Side-chain changes in a nanobody modelled against a GIY-YIG domain-containing protein

The target, a GIY-YIG domain-containing protein from Arcobacteraceae, had the sequence: MNLTINYKNIYELFSNSSFILDKSTINFVKEINANIPNSFGVYIFYKNSKNYENIIYIGKAGVITTSGDKKSQGLQKRLTNIRDNKPANIYYKNIFDFLNLDEIVIEYFETKQRYIPTFVEASLIQEYFFLNNKLPVLNKSF

The starting binder, a nanobody of 114 residues, had the sequence: QVQLVESGGGLVQAEGSLRLSCLVSGDIFSKSQLGWYRQAPGKQREFVARIGPNSSISYADSVRGRFTISKDNSKKTLYLQMGSLQPEDTAVYYCRLYRNNFYWGQGTQVTVSS

A model of the two together, with the target as the first chain:
């Protein structure tokens, strides 16, 4: 069991994949639903390409109850439900406009039951903060 | 090992048509997001069209209605049918595949004369 989580070792610990959203996408919800499972995990948004320096957002999906059961939204629903008090289609359009981007990459990691998504998210955020002395640009607070 | 090879470029008169092809080596074709990008001299590379593994399609506003992206999974080939071509469409056209990593072809020149 490894209690240290960082950007390097999450690829070794968790199943992962990624896909592209572009500003010409008509229905972001439909595109996301086609490319991401509804399991628990963490996710990262990148501007343009999947490189550490391009990280613009780090988030999580799911919580663990006192009994150890899974609760709350999985990755798919977390990415497609209301975000920042806006419908998901509006939220993603605003990202492209706000940051003047043509594409983002969404990467996800399916956390195993013994890893709590909040711990994994917080670990990645802490590493980012150590390296950059600020949060990713779309993380309003942590 | 994934390789992408574009073909079908050339010289065409304004209002003409061309069909670009991109042959992909490797078994990841059908499960990848595939697209066309272009770069005119002195400009940044720009998005033209994309087709996903679920066949969802996106176009840049400048080509919507004139260009059609398609694919043939059995031939591992991506297509771009370009119609109503204008001099502004002159560029090197690149095929791109995304599946956890980006893979680019070397490009094919399209020149539209007035």
């Amino acid at each position: 069991m490894n209690l240290t989580i960082n950007y390097k070792n999450i690829y070794e610990l968790f199943s992962n994949s990624s896909f592209i959203l572009d500003k010409s996408t008509i229905n972001f919800v439909k595109e996301i639903n086609a490319n991401i499972p509804n399991s628990f995990g963490v996710y990262i948004f990148y501007k343009n390409s999947k490189n550490y320096e391009n990280i613009i957002y780090i988030g999580k999906a799911g919580v663990i109850t006192t009994s150890g059961d899974k609760k709350s939204q999985g990755l798919q629903k977390r990415l497609t439900n209301i975000r920042d008090n806006k419908p998901a289609n509006i939220y993603y359009k605003n990202i492209f406009d706000f940051l003047n981007l043509d594409e983002i990459v969404i990467e996800y990691f399916e956390t195993k039951q013994r890893y709590i998504p909040t711990f994994v998210e917080a670990s990645l955020i802490q590493e980012y903060f150590f390296l950059n002395n600020k949060l990713p640009v779309l993380n309003k607070s942590f | 090992q994934v390789q992408l090879v574009e073909s079908g470029g050339g010289l065409v008169q304004a209002e003409g048509s061309l069909r670009l092809s991109c042959l992909v080596s490797g078994d990841i074709f059908s499960k990848s997001q595939l697209g066309w990008y272009r770069q005119a001299p002195g400009k940044q590379r720009e998005f033209v069209a994309r087709i996903g593994p679920n066949s969802s399609i996106s176009y840049a506003d400048s080509v919507r209605g004139r260009f059609t992206i398609s694919k043939d999974n059995s031939k591992k080939t991506l297509y771009l049918q370009m119609g109503s071509l204008q001099p502004e469409d002159t560029a090197v056209y690149y095929c791109r595949l995304y599946r956890n990593n980006f893979y680019w072809g070397q490009g094919t020149q399209v020149t539209v004369s007035s």

The site comprised the target's strand residues Ser17 to Asp22, Glu103, Val105 and Tyr108, loop residues Ser24 to Asn27 and Asn48 to Lys50, and helical residues Lys30, Glu31, Ala34 and Asn35. Numbering is sequential along each chain and follows no antibody scheme. All structures and effects on binding were computed, so they are presumably reasonable guesses, but none was measured.

Initially, the nanobody's CDR2 faced the target's Asp22, Ser24 and helix, while its CDR3 and Gln33 of CDR1 lay against the strand around the target's Ile20. Each mutant was made from, and compared with, the best design so far, called the template.

Changing asparagine 54 to leucine in CDR2 gave a mutant that underperformed the starting design in silico. Asn54 had only grazed the target's Ala34, and with leucine the complex could not be placed reliably. A branched hydrophobic group may fit poorly against this largely polar stretch of helix.

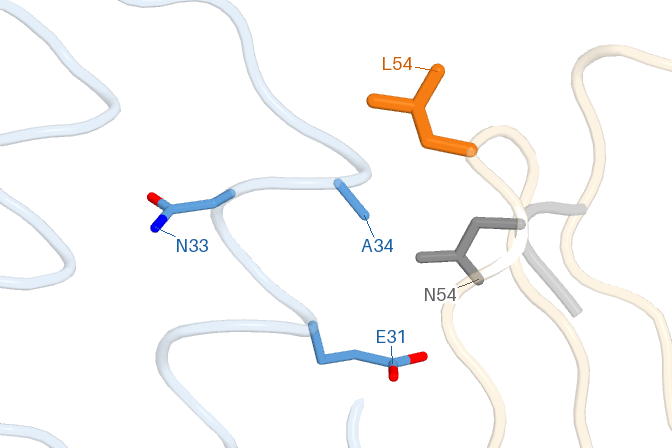
Asparagine 54 to leucine near the target's Glu31, Asn33 and Ala34, with the old side chain gray, the new one orange and target residues blue. Only one of the repeated predictions is pictured each time, with dashes for its possible hydrogen bonds; some don't hold up in repeat predictions, and the text doesn't count them.

With serine 58 changed to glycine, also in CDR2, the mutant outperformed the template in silico and replaced it. Serine had rested on the target's Ser24, which glycine hardly reached. The binder's Arg50 gained a hydrogen bond to that serine and its Asn100 one to the target's Ser18, while framework Tyr37 lost its bond to the target's Glu103. Removing the side chain perhaps let the surfaces settle closer.

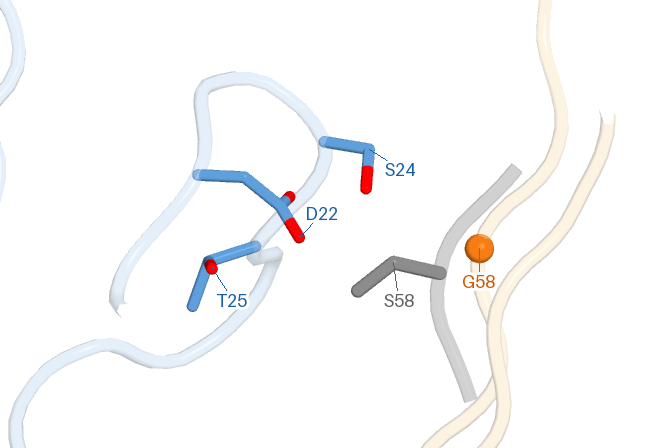
Serine 58 to glycine beside the target's Asp22, Ser24 and Thr25.

The next mutant combined arginine 50 to glutamine with arginine 96 to phenylalanine, and it underperformed by a wide margin in silico. Arg50 had formed a salt bridge with the target's Asp22, and Arg96 of CDR3 another with its Glu103. No credible binding mode remained. Neither replacement can pair with a carboxylate by charge, but their effects could not be separated.

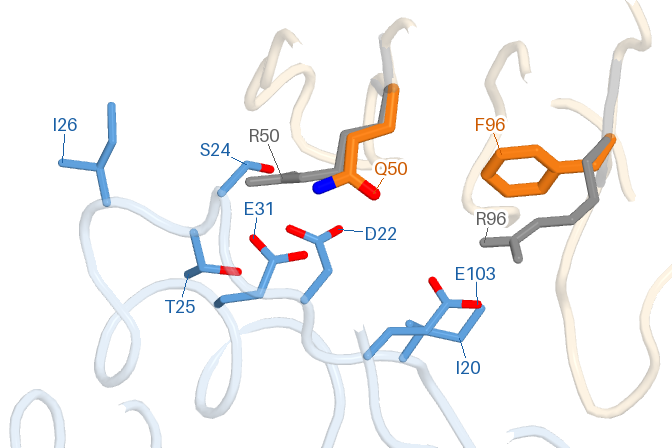
Arginine 50 to glutamine and arginine 96 to phenylalanine, overlaid on the template's pose near the target's Asp22, Ser24 and Glu103.

Arginine 50 to serine, together with tyrosine 98 to leucine, greatly underperformed in silico. Tyr98 of CDR3 had covered the target's Ser18, Phe19 and Ile20 and hydrogen-bonded to Ser18. Leucine lacks both the flat ring and the hydroxyl, which might explain the uncertain placement, although Arg50's contacts were also removed.

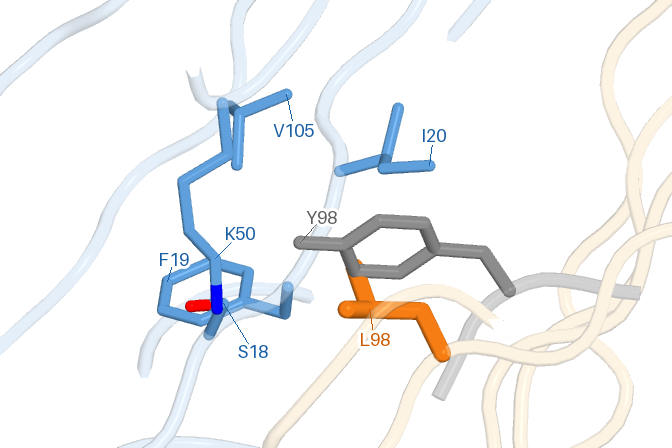
Tyrosine 98 to leucine against the target's Ser18, Phe19 and Ile20.

When arginine 50 to glutamine was paired with serine 56 to threonine, the mutant underperformed severely in silico. Ser56 of CDR2 had hydrogen-bonded to the target's Glu31. Threonine retains a hydroxyl but adds a methyl group that could crowd the helix. With no dependable model of the complex, either change could have been responsible.

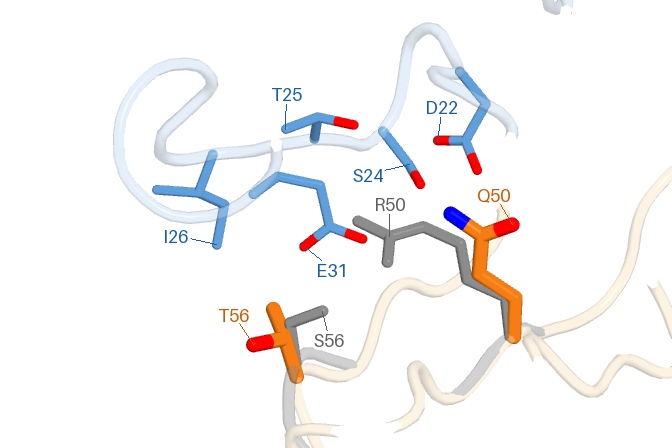
Arginine 50 to glutamine and serine 56 to threonine, superimposed on the template's pose near the target's Asp22, Ser24 and Glu31.

A mutant carrying arginine 50 to valine and asparagine 54 to glycine outperformed the template in silico and took its place. Valine still lay against the target's Asp22, without the salt bridge or the hydrogen bond to its Ser24. Asn54 had rested on the target's Ala34, whereas the glycine backbone hydrogen-bonded to its Lys30 and Glu31. The backbones of the binder's Ser55 and Ser56 also bonded to Glu31, and Ser56 reached the backbone of the target's Asn27, though the binder's Gln33 left the target's Phe19. The Arg50 salt bridge was therefore dispensable here, and the smaller residues may jointly have let CDR2 approach the helix.

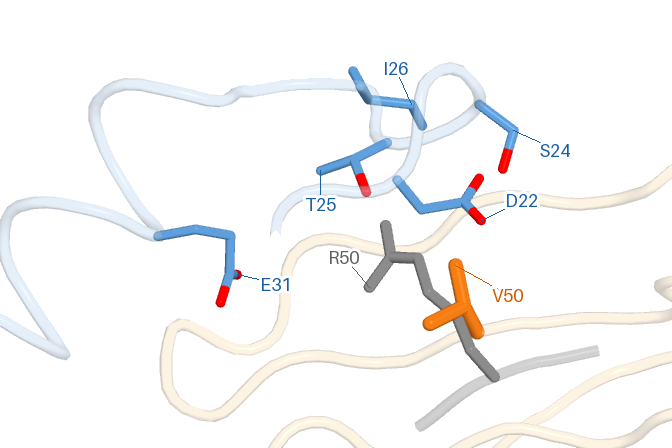
Arginine 50 to valine near the target's Asp22, Ser24 and Thr25.

Glycine 54 to alanine and isoleucine 57 to threonine together outperformed in silico, and both entered the template. Alanine kept the backbone bonds to the target's Lys30 and Glu31 and added packing against them. Ile57 had only skirted the target's Ser24 to Ile26, while Thr57 made a main-chain hydrogen bond with Ile26. A methyl group plausibly filled a small gap at the helix, but neither change was tested alone.

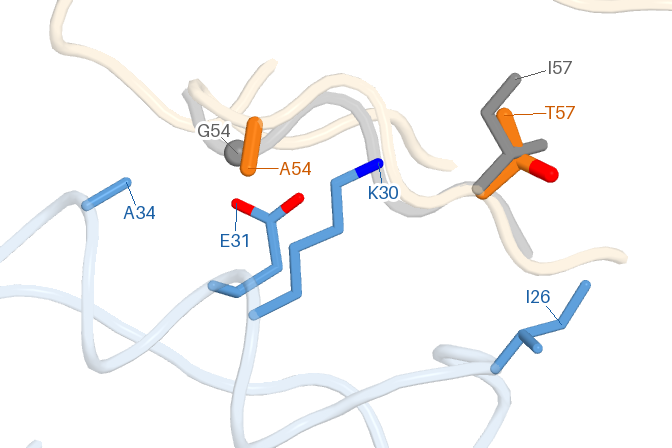
Glycine 54 to alanine and isoleucine 57 to threonine near the target's Ile26, Lys30 and Glu31.

Alanine 54 to leucine, with phenylalanine 102 to leucine, underperformed heavily in silico and yielded no reliable complex. Ala54 had fitted against the target's Lys30 and Glu31, and Phe102 of CDR3 against its Ile20 and Ser49. The result agreed with the earlier leucine at 54, suggesting limited room there, though losing the aromatic ring may also have mattered.

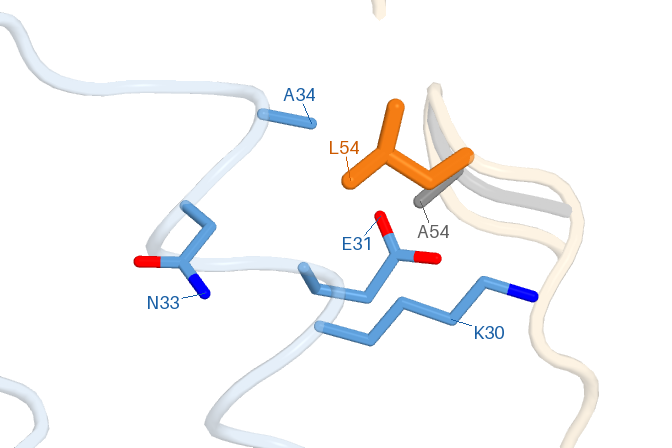
Alanine 54 to leucine, laid onto the template's pose beside the target's Lys30, Glu31 and Ala34.

The combination of threonine 57 to glutamine and tyrosine 59 to tryptophan roughly matched the template in silico and was not retained. Glutamine preserved the main-chain bond with the target's Ile26, an interaction that needs no particular side chain. Tyr59 of CDR2 had just brushed the target's Ser24, and the larger tryptophan reached its Ile26 without evident benefit.

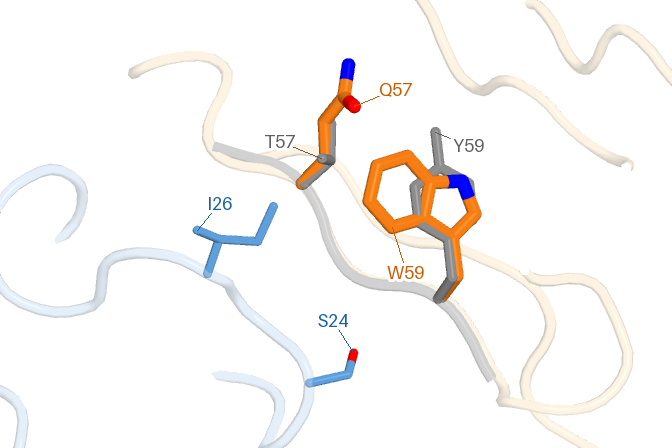
Threonine 57 to glutamine and tyrosine 59 to tryptophan beside the target's Ser24 and Ile26.

Threonine 57 to proline alone performed about as well as the template in silico, and threonine stayed. Proline, which has no amide hydrogen to donate, lost the bond with the target's Ile26, and the binder's Ala54 lost its bond to the target's Lys30. These bonds were apparently not essential, unless proline's rigidity compensated.

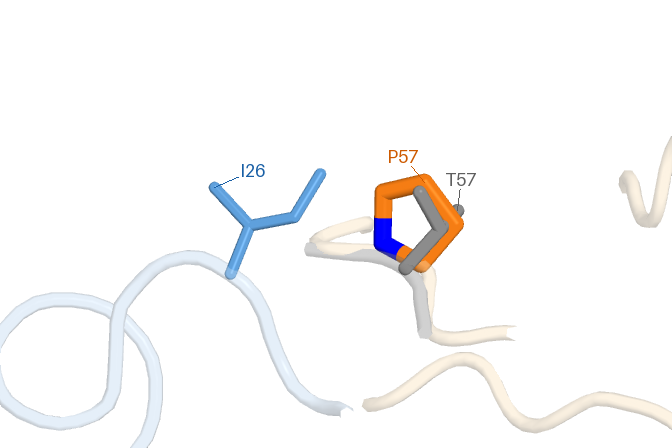
Threonine 57 to proline next to the target's Ile26.

Changing arginine 96 to lysine and phenylalanine 102 to methionine produced a mutant that underperformed sharply in silico. The original residues had engaged the target's Glu103 and its Ile20 and Ser49, respectively. Although positive charge and hydrophobicity were conserved, the placement became uncertain, suggesting that the shape of the guanidinium group, the ring or both mattered.

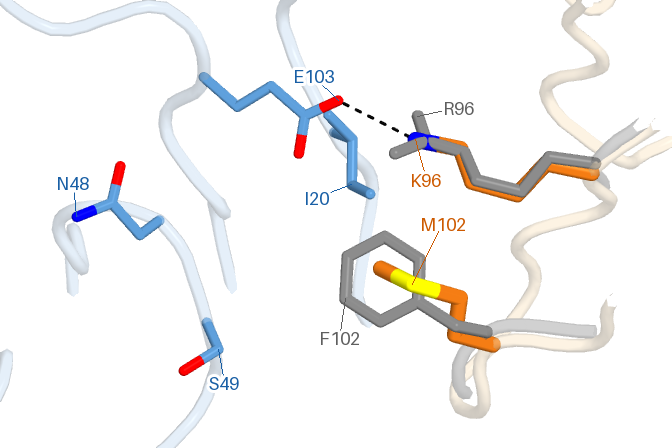
Arginine 96 to lysine and phenylalanine 102 to methionine near the target's Ile20, Ser49 and Glu103.

Proline 53 to isoleucine, with threonine 57 to serine, was on a par with the template in silico and was set aside. Pro53 of CDR2 had scarcely met the helix, whereas isoleucine lay on the target's Ala34 and Asn35 and bonded through its backbone to Glu31. Ser57 lost the bond with the target's Ile26, and the binder's Ser56 traded its bond to the target's Asn27 for one to Glu31. Gains and losses may have cancelled.

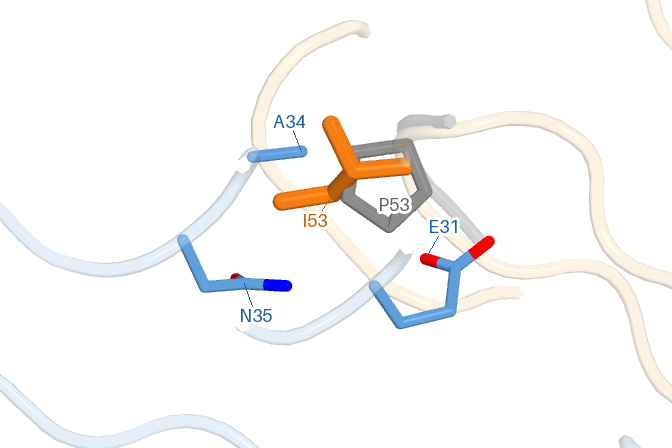
Proline 53 to isoleucine against the target's Glu31, Ala34 and Asn35.

Returning glycine 58 to serine made the mutant underperform drastically in silico. Glycine had lain just within reach of the target's Ser24 and Thr25, and serine left no convincing binding mode. The starting design had accommodated serine, so the remodelled CDR2 perhaps sat too close for it, or depended on glycine's backbone freedom.

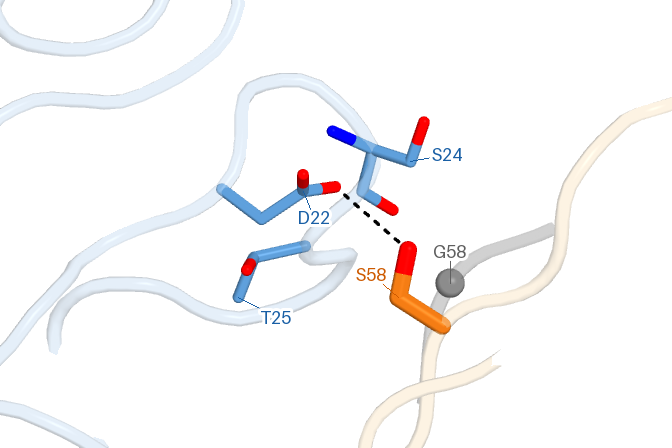
Glycine 58 to serine facing the target's Asp22, Ser24 and Thr25.

Serine 56 to lysine plus glycine 58 to arginine underperformed by a large margin in silico. Ser56 had nestled against the target's Glu31 and bonded to the backbone of its Asn27, while Gly58 bordered its Ser24. The target's nearby acids might seem to invite positive charges, but the complex was unresolved, probably because at least one long side chain lacked room.

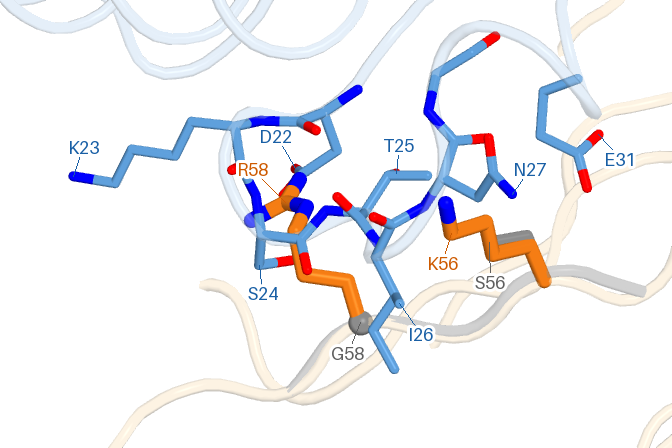
Serine 56 to lysine and glycine 58 to arginine, placed on the template's pose near the target's Asp22, Ser24, Asn27 and Glu31.

With glycine 52 changed to alanine and asparagine 100 to threonine, the mutant greatly underperformed in silico and could not be positioned with confidence. Gly52 of CDR2 had made only marginal contact with the target's Glu31. Asn100 of CDR3 had hydrogen-bonded through its side chain and backbone to the target's Ser17, Ser18 and Lys50. The shorter, branched threonine may not reproduce that network, although the methyl at 52 could also have disturbed CDR2.

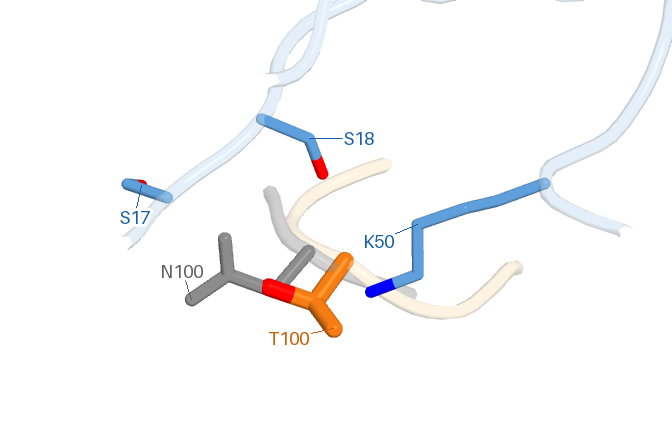
Asparagine 100 to threonine beside the target's Ser17, Ser18 and Lys50.

Tyrosine 59 to leucine, accompanied by phenylalanine 102 to tryptophan, underperformed badly in silico. Position 59 remained at the fringe of the target's Ser24. Tryptophan kept phenylalanine's contact with the target's Ile20 but lay against Glu103 instead of Ser49, and the binder's Tyr98 lost contact with the target's Val105. The larger ring may have unsettled CDR3, but these modest shifts did not clearly explain so large a decline.

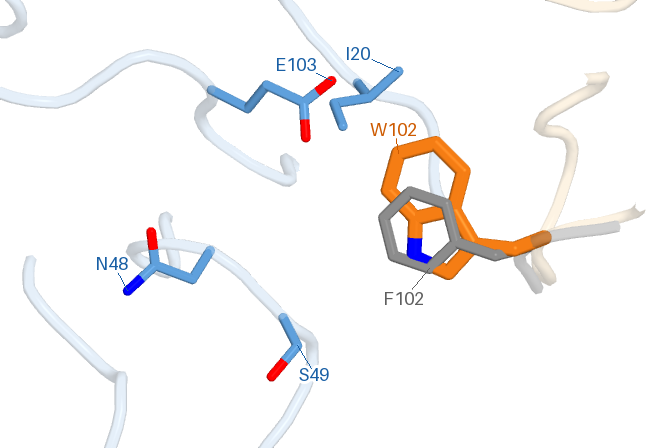
Phenylalanine 102 to tryptophan among the target's Ile20, Ser49 and Glu103.

A mutant with only glycine 58 changed to phenylalanine underperformed the template severely in silico. Where glycine had skimmed the target's Ser24 and Thr25, the ring gave no trustworthy complex, consistent with the apparent lack of space for serine or arginine.

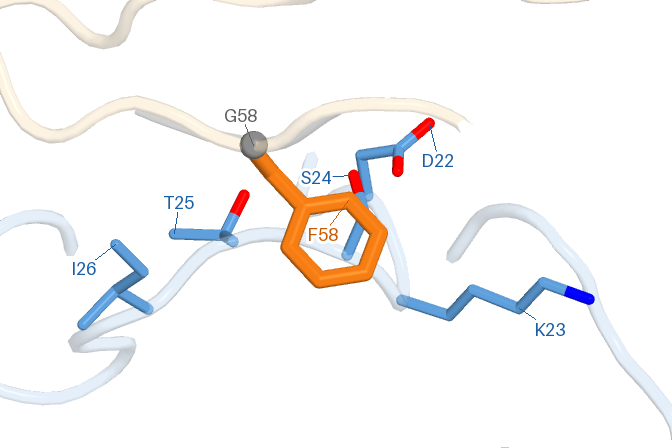
Glycine 58 to phenylalanine, overlaid on the template's pose beside the target's Asp22, Ser24 and Thr25.

The best design overall carried Val50, Ala54, Thr57 and Gly58, all in CDR2. It far outperformed the starting design in silico, and its interface was predicted with confidence.

Its sequence was: QVQLVESGGGLVQAEGSLRLSCLVSGDIFSKSQLGWYRQAPGKQREFVAVIGPASSTGYADSVRGRFTISKDNSKKTLYLQMGSLQPEDTAVYYCRLYRNNFYWGQGTQVTVSS

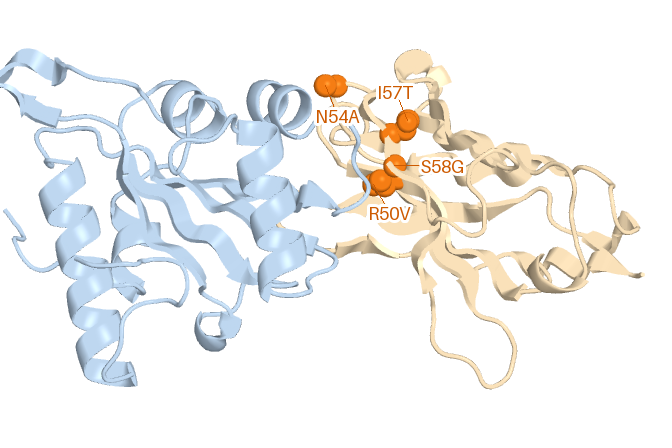
The final complex, with the target pale blue, the binder pale orange and side chains differing from the start shown as orange spheres.

The predictions favored a compact CDR2 whose backbone could reach the target's Lys30 and Glu31. This meant glycine at binder position 58, alanine or glycine rather than leucine at 54, and retention of Ser56. Valine served at 50 alongside a small residue at 54, whereas glutamine and serine there appeared only in poorly performing double mutants. Position 57 was permissive, and larger residues at 53 and 59 were tolerated in pairs without gain.

The rest of the modelled interface rested on Gln33 against the target's Ile20, framework Phe47 against its Asp22 and Ser24, and CDR3. There the predictions favored keeping Arg96 for the target's Glu103, aromatic Tyr98 and Phe102 around its Ile20, and the amide of Asn100 for its Ser17 and Ser18, although each was changed only alongside another residue. The clearest features to avoid were leucine at 54 and a side chain at 58.